Changing a nanobody against a salmonid chemokine domain

The target is a chemokine interleukin-8-like domain-containing protein from Salmoninae, possibly a single domain of it: MKCVIKCYSFCLLFLTAFLMHRRQRCLCLKTRDRVNSSNIVQSTVHQRSAMCDHVEIVVKLKIPSKHICLNPDSKMGRRIQTKWNLKN

The binder starts as this nanobody, with both chains numbered sequentially: QVQLQESGGGLVQAGGSLRLSCAASGRTSGIDTMGWFRQAPGKEREFVATINLRTGETYYTDSVKGRFTISRDNAKNTVYLQMNSLKPDDTAVYYCAAHDDRDDDYSSDDFKFYWGQGTQVTVSS

Predicted structure:
Amino acid sequence: MKCVIKCYSFCLLFLTAFLMHRRQRCLCLKTRDRVNSSNIVQSTVHQRSAMCDHVEIVVKLKIPSKHICLNPDSKMGRRIQTKWNLKN
Amino acid sequence: QVQLQESGGGLVQAGGSLRLSCAASGRTSGIDTMGWFRQAPGKEREFVATINLRTGETYYTDSVKGRFTISRDNAKNTVYLQMNSLKPDDTAVYYCAAHDDRDDDYSSDDFKFYWGQGTQVTVSS
């Protein structure tokens, strides 16, 4: 019983870790190509990582007051990445 | 469908105060932002203030900063606009607006808002 329980818990830990790596835990589910740039209060570029295998761009807007994701391969997304990389 | 009902407009002397209210009803669970816009005669509707209903974060147009305060009561699905130190230039129809995250069109540059009917604010000199 103890051995079986330890193996089961150990397999659950590895399975959850494996699923996290396979399934990726990206911040963005959907992206926009563009928003009105005067509406952007803040931009953050998240580089590729073990958590997410592609670049993610999160912008904070004032109208509506929320965060949204930009397509990093769009014209606006590439412009934001260039500016971000120069500063960081 | 979301319905917005404004109240609290009226006539006030310059330097006075008013508090606008906007109650949201209907399918309100997806509303992430509410705010106020205004339209003076012969002018386009302009942004006044927004508030994120989840975080409470606020934004204001420059001409109202320090005079207007947007706030929320999530239990009542209601936002308020406290307007102090009113000026004749603040005279307008004030519209409540709400954005529902379920209405996001990711192929569009613009965001959809639900609008109230408007409440008149008149500031006499």

All structures and effects on binding described here come from computational prediction, not laboratory measurement.

1. What does F113V do in the nanobody's CDR3? It is predicted to be neutral, so the starting design remains the running best. Phe113 packs against the target's Ile63 and Pro64, whereas the smaller valine reaches only Ile63. The binder's Thr33 and Phe37 gain contact with Ile63 while Phe47 gives it up, so rearranged packing may make up for the missing ring.

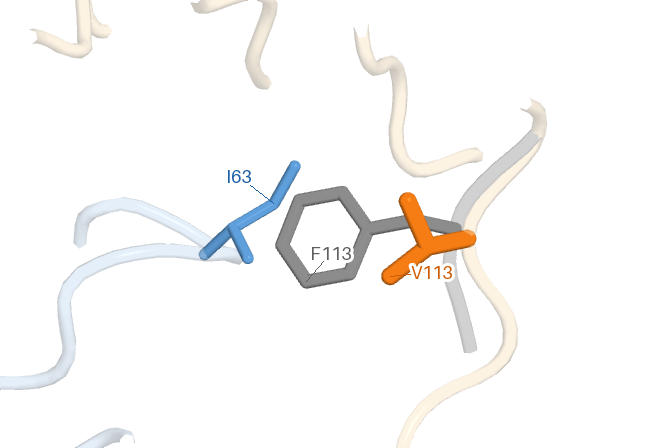
F113V beside target Ile63, with the old binder overlaid on the new pose, the old side chain gray, the new one orange and target residues blue. Each close-up shows one of several predicted models, with close polar atoms joined by dashes; some don't hold up in repeat predictions, and the text doesn't count them.

2. How does the CDR3 pair D110P/F111Y fare? Predicted affinity decreases, and the mutant is dropped. Asp110 only grazes the target's Arg32, but Phe111 lies against Arg32, Val35, Leu61, Pro64 and Ile68, a largely nonpolar patch. The mutant cannot be placed reliably on the target. A hydroxyl may suit that patch poorly, or proline may distort the loop.

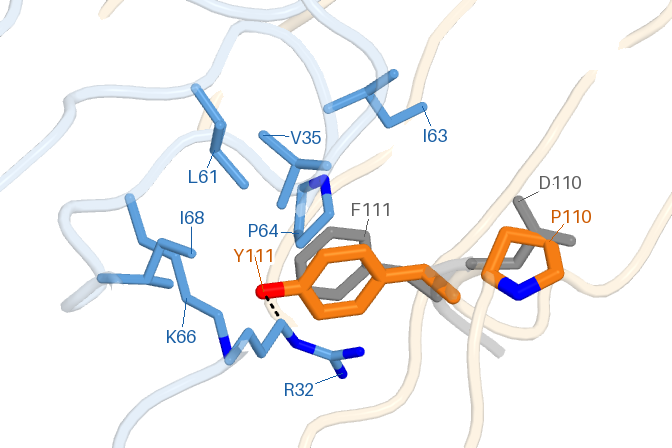
D110P/F111Y with target Arg32, Val35, Leu61, Pro64 and Ile68.

3. What follows from Y59H in CDR2? The predicted effect is positive, and this mutant becomes the running best. Tyr59 rests on the target's Val41, Lys62 and Ser65. Histidine gives up Val41, keeps the other contacts and adds a hydrogen bond to Ser65. Its shorter ring plausibly puts a nitrogen within reach of the serine, a useful trade in this setting.

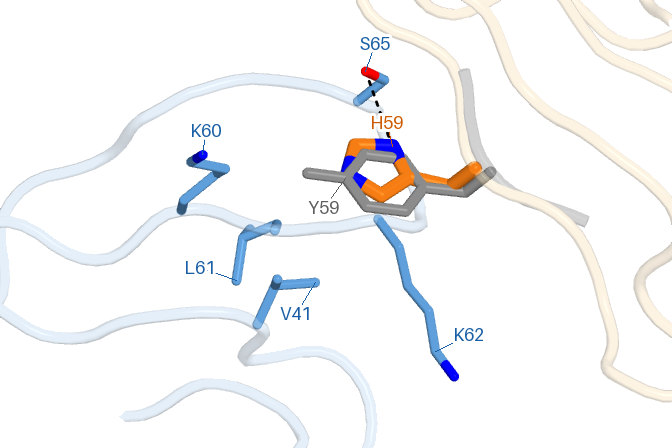
Y59H with target Val41, Lys62 and Ser65.

4. What happens with T50Q/H99L? The mutant is far inferior by the score and is set aside. In the running best, Thr50 of CDR2 hydrogen-bonds to the backbone of target Lys62, while His99 of CDR3 packs on Pro64 and hydrogen-bonds to Lys66. No dependable pose emerges for the mutant. Glutamine may be too long for the first role and leucine's side chain cannot hydrogen-bond, but their effects cannot be separated.

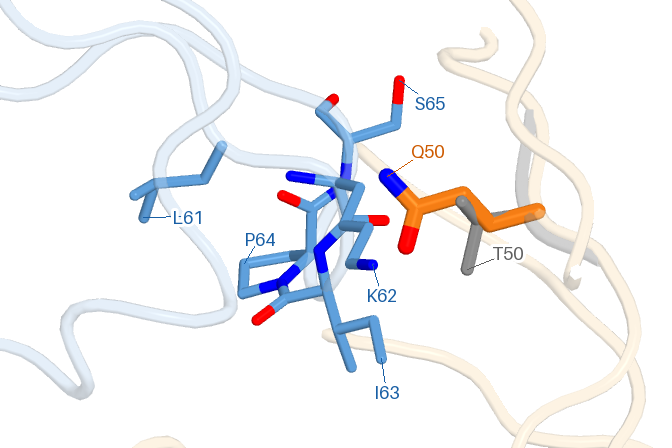
T50Q, overlaid on the earlier design's pose, near target Lys62, Ile63 and Pro64.

5. Where does E57D/S108D/D109G lead? Predicted affinity increases, and all three changes are carried forward. In CDR2, Asp57 keeps the glutamate's salt bridge to target Lys60 and its backbone bond to Ser65. In CDR3, Asp108 packs on the target's Asp33 and Arg34 and hydrogen-bonds to their backbone, despite Asp33's like charge. Position 109 loses its salt bridge to Arg34, but as glycine it takes over Ser108's backbone bond to Arg32.

Elsewhere in the binder, Ser107 gains a backbone bond to Arg32, and Asp101 forms a salt bridge with Lys66 as His99's bond to that lysine lapses. Glycine's flexibility may let the loop settle better, though no single change can be credited.

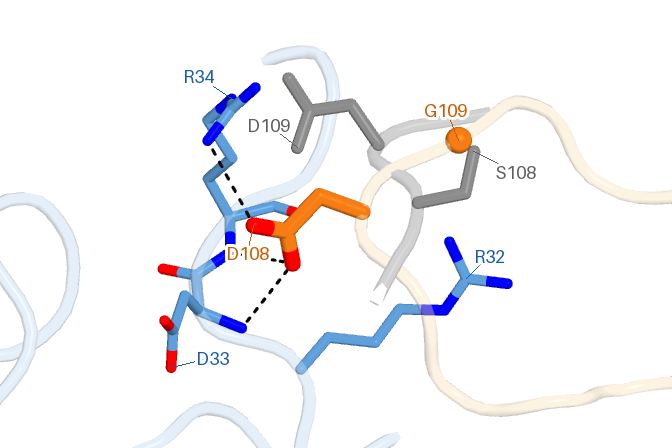
S108D/D109G with target Arg32, Asp33 and Arg34.

6. What is the result of D105E/F111D in CDR3? It is predicted to be strongly deleterious and is not kept. Asp105 has only a glancing contact with the target's Arg32, whereas Phe111 covers Arg32, Leu61, Pro64 and Ile68. The mutant's placement is uncertain. The likelier cause is Asp111, since a short, charged side chain would struggle to replace a ring among mostly hydrophobic neighbors.

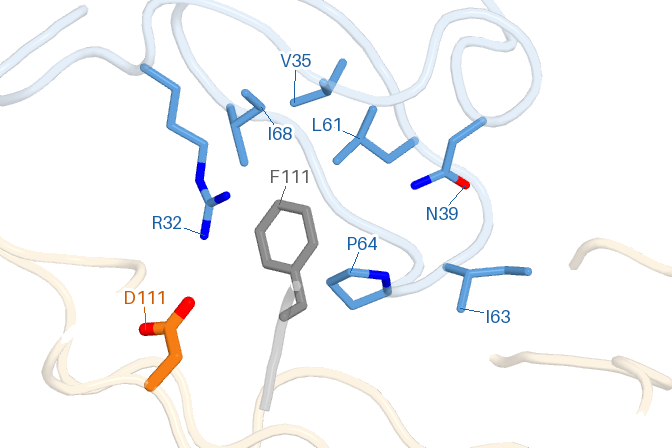
F111D, overlaid on the earlier design's pose, among target Arg32, Leu61, Pro64 and Ile68.

7. How does F113L compare with the running best? It is inferior by the score, so Phe113 stays. Leucine holds the target's Ile63 but loses Pro64. The binder also loses Asp32's packing on Lys66 and Asn52's backbone bond to Ser65. Valine gave up Pro64 without a predicted cost in the starting design, so these wider shifts or the different background may matter more than that contact.

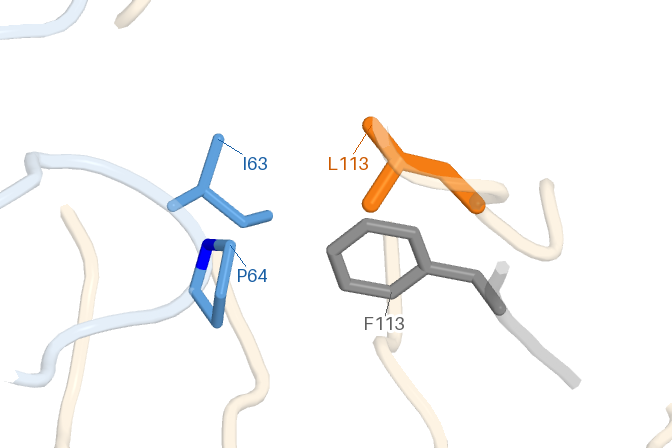
F113L beside target Ile63 and Pro64.

8. What comes of placing D104Y/S107W/D108W in CDR3? Predicted affinity decreases sharply, and the running best stands. Asp104's salt bridge to target Arg32 gives way to a faint tyrosine contact. Neither tryptophan touches the target steadily, so Ser107's backbone bond to Arg32 and Asp108's bonds to Asp33 and Arg34 disappear. This polar stretch of the target seems to reward charge and backbone pairing more than aromatic bulk.

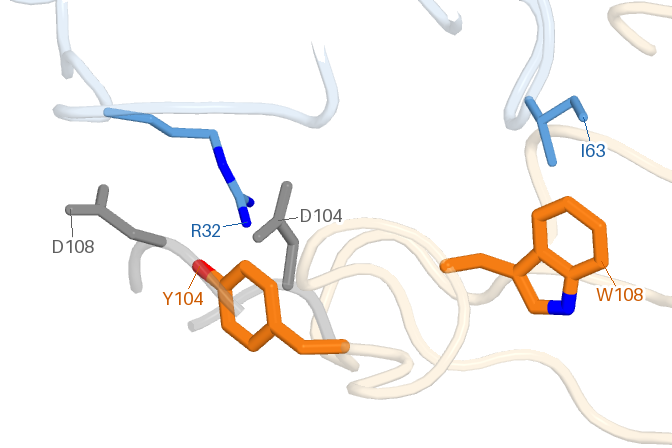
D104Y and D108W with target Arg32 and Ile63, the old binder overlaid on the new pose.

9. How does D57E/H59Y/S107Y turn out? The predicted effect is strongly negative, and the mutant is discarded. Glu57 makes the same contacts as aspartate, and Tyr59 trades the hydrogen bond to target Ser65 for packing on Val41. Tyr107 loses the backbone bond to Arg32, while the binder's Asp108 stops packing on Asp33. Because the other two changes restore starting residues, Tyr107 is the main suspect, perhaps by displacing the loop, but it is not tested alone.

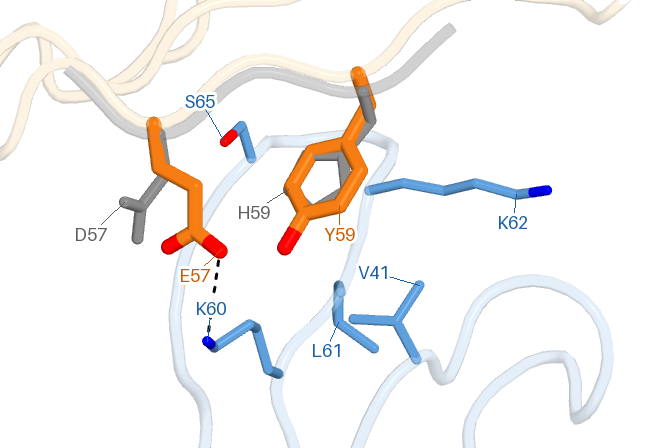
D57E/H59Y with target Val41, Lys60, Lys62 and Ser65.

10. What does Y106G/D108T/F113L do in CDR3? This mutant is far inferior by the score and goes no further. Tyr106 packs against the target's Lys30 and Thr31, which glycine has no side chain to cover. Thr108 merely brushes Arg34, without aspartate's bonds to the target backbone, and Leu113 again misses Pro64. Since F113L is unfavorable alone, the other changes probably add to that cost by loosening the hold on target residues 30 to 34.

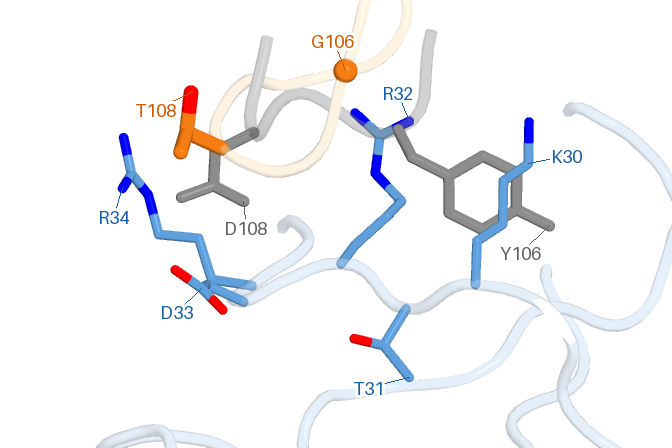
Y106G/D108T along target Lys30, Thr31, Arg32, Asp33 and Arg34.

11. What is the effect of N52T/F111V? It is predicted to be highly deleterious, leaving the running best unchanged. Asn52 in CDR2 packs on and hydrogen-bonds with the target's Ser65, and Phe111 spans the patch around Leu61, Pro64 and Ile68. The mutant has no trustworthy pose. Valine is hydrophobic but may be too small for that patch, and threonine's branching could also interfere beside Ser65.

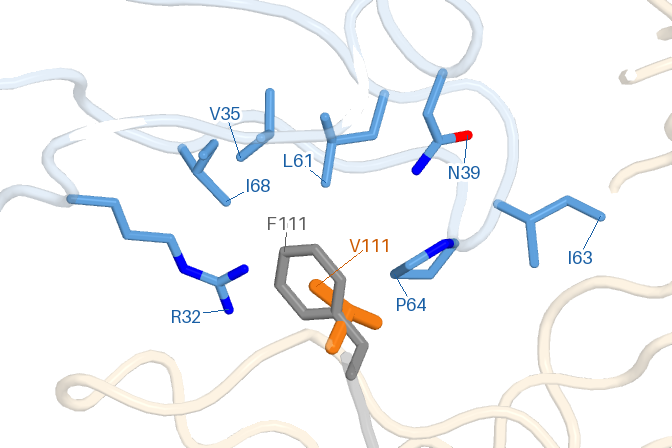
F111V with target Arg32, Val35, Leu61, Pro64 and Ile68.

12. And D110E in CDR3? Predicted affinity is about the same, and Asp110 is retained. Neither aspartate nor glutamate makes a lasting contact with the target here. Lengthening the side chain while keeping its charge presumably gives the interface nothing to respond to.

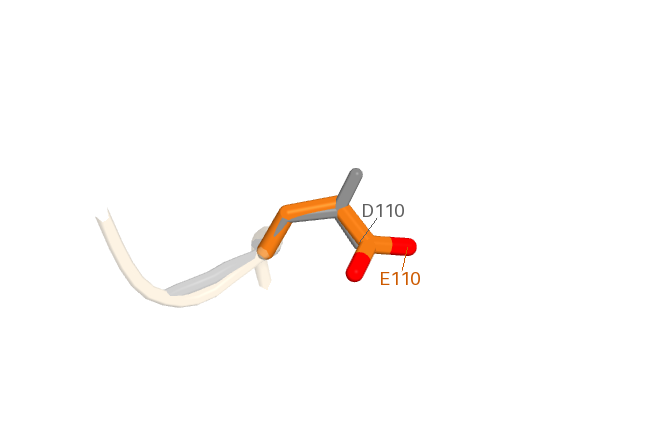
D110E, with no target residue close enough to be drawn.

13. How does I51Y/H99D/S107T perform? The predicted effect is strongly negative, so none of it is kept. In the running best, Ile51 of CDR2 hardly meets the target's Ser65, His99 packs on Pro64, and Ser107 bonds through its backbone to Arg32. The mutant's binding position is unresolved. Aspartate could be a poor partner for proline's ring, but tyrosine or threonine might equally disturb the binder's loops.

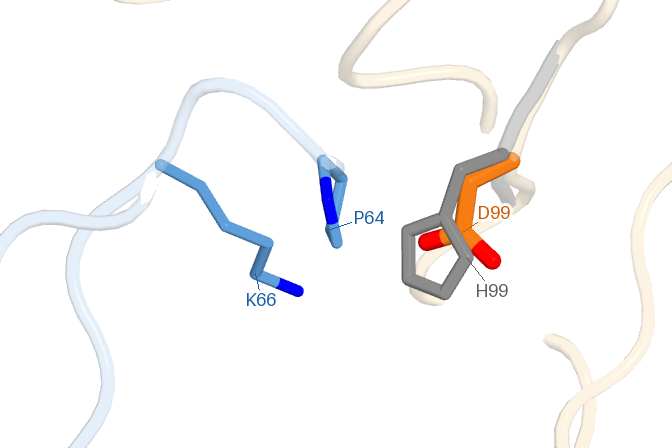
H99D, overlaid on the earlier design's pose, near target Pro64 and Lys66.

14. What results from T33S/N52S, in CDR1 and CDR2? The mutant is superior by the score and becomes the running best. Ser33 preserves threonine's packing on target Pro64 and Ser65 and its bond to the Ser65 backbone. Ser52 keeps its packing and its own backbone bond to Ser65, but loses asparagine's bond to that residue's backbone. Meanwhile the binder's His59 gains Val41 and His99 regains its bond to Lys66. Smaller side chains may allow a closer fit, though neither change is isolated.

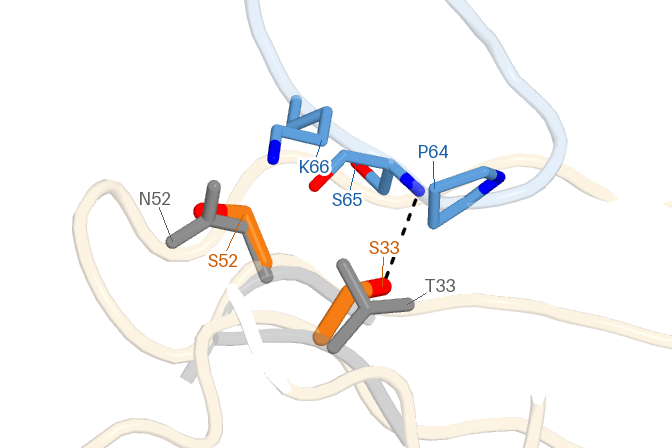
T33S/N52S with target Pro64, Ser65 and Lys66.

15. What does H59Y do in this background? It is predicted to be neutral, and His59 stays. Tyrosine loses the hydrogen bond to the target's Ser65 but adds packing on Lys60, which the binder's Asp57 gives up. Histidine's earlier advantage thus seems to depend on context, perhaps because the bond and the added packing now roughly balance.

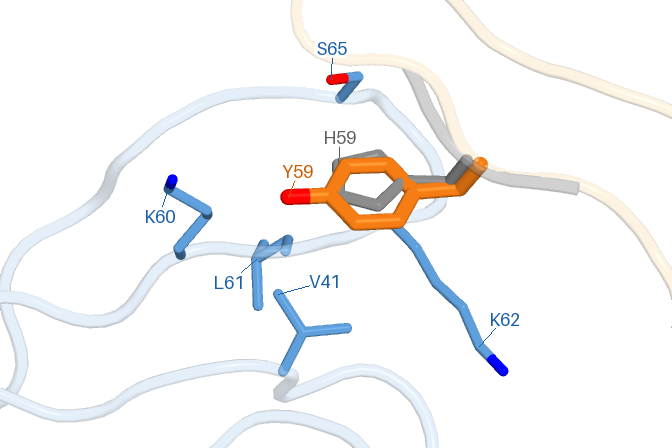
H59Y with target Val41, Lys60, Lys62 and Ser65.

16. What happens with H99L/D104Y in CDR3? Predicted affinity decreases steeply, and the mutant is not adopted. His99 packs on the target's Pro64 and hydrogen-bonds to Lys66, and Asp104 forms a salt bridge with Arg32. No reliable pose is found. Leucine cannot supply that hydrogen bond, nor tyrosine the negative charge, so either or both may be responsible.

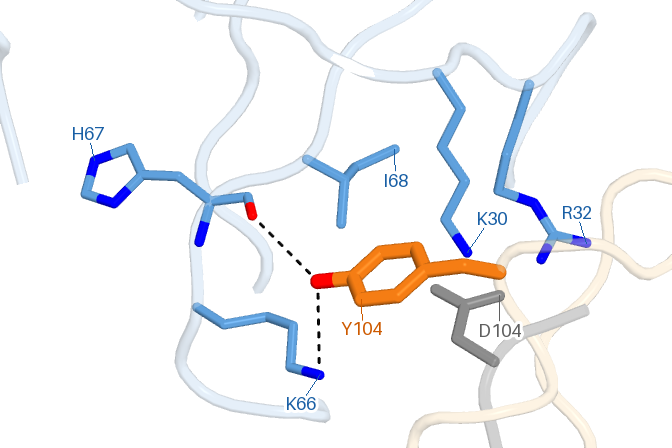
D104Y near target Lys30, Arg32 and Lys66.

The overall best is mutant 14, which carries T33S/N52S/E57D/Y59H/S108D/D109G. It is far superior to the start by the score, and its interface is predicted with confidence. Its sequence is: QVQLQESGGGLVQAGGSLRLSCAASGRTSGIDSMGWFRQAPGKEREFVATISLRTGDTHYTDSVKGRFTISRDNAKNTVYLQMNSLKPDDTAVYYCAAHDDRDDDYSDGDFKFYWGQGTQVTVSS

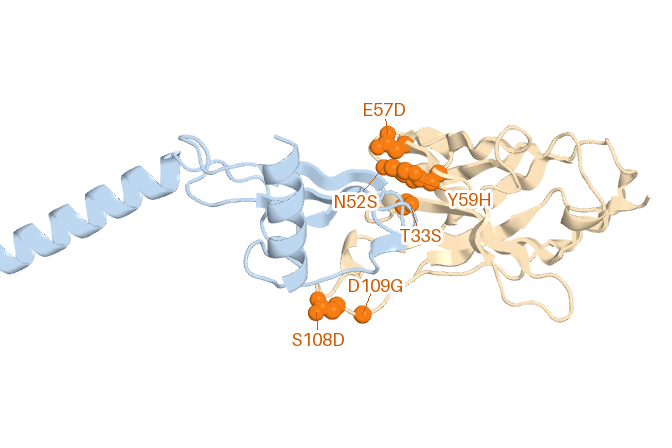
The whole final complex, with the target pale blue, the binder pale orange and side chains that differ from the start as orange spheres.

For this target, the predictions favor nonpolar packing supported by acidic side chains and backbone hydrogen bonds. The binder's Phe111 covers target Val35, Leu61, Pro64 and Ile68, while Phe37, Phe47 and Phe113 meet Ile63. Acids answer the target's positive charges: Asp32 and Asp101 pair with Lys66, Asp57 with Lys60, and Asp104 with Arg32.

Around the target's Lys62 to Lys66, the favored binder has small polar residues in Ser33, Thr50 and Ser52, together with His99 and either histidine or tyrosine at 59. Along target residues 30 to 34, it uses Tyr106 for packing and the compact Ser107, Asp108 and Gly109 for hydrogen bonds involving the backbone.

The predictions argue against leucine at binder position 113, although valine is tolerated in the starting design. They also argue against replacing Phe111, His99 or Asp104 and against large aromatics at 107 and 108, with the caution that each of these is tested only alongside other changes.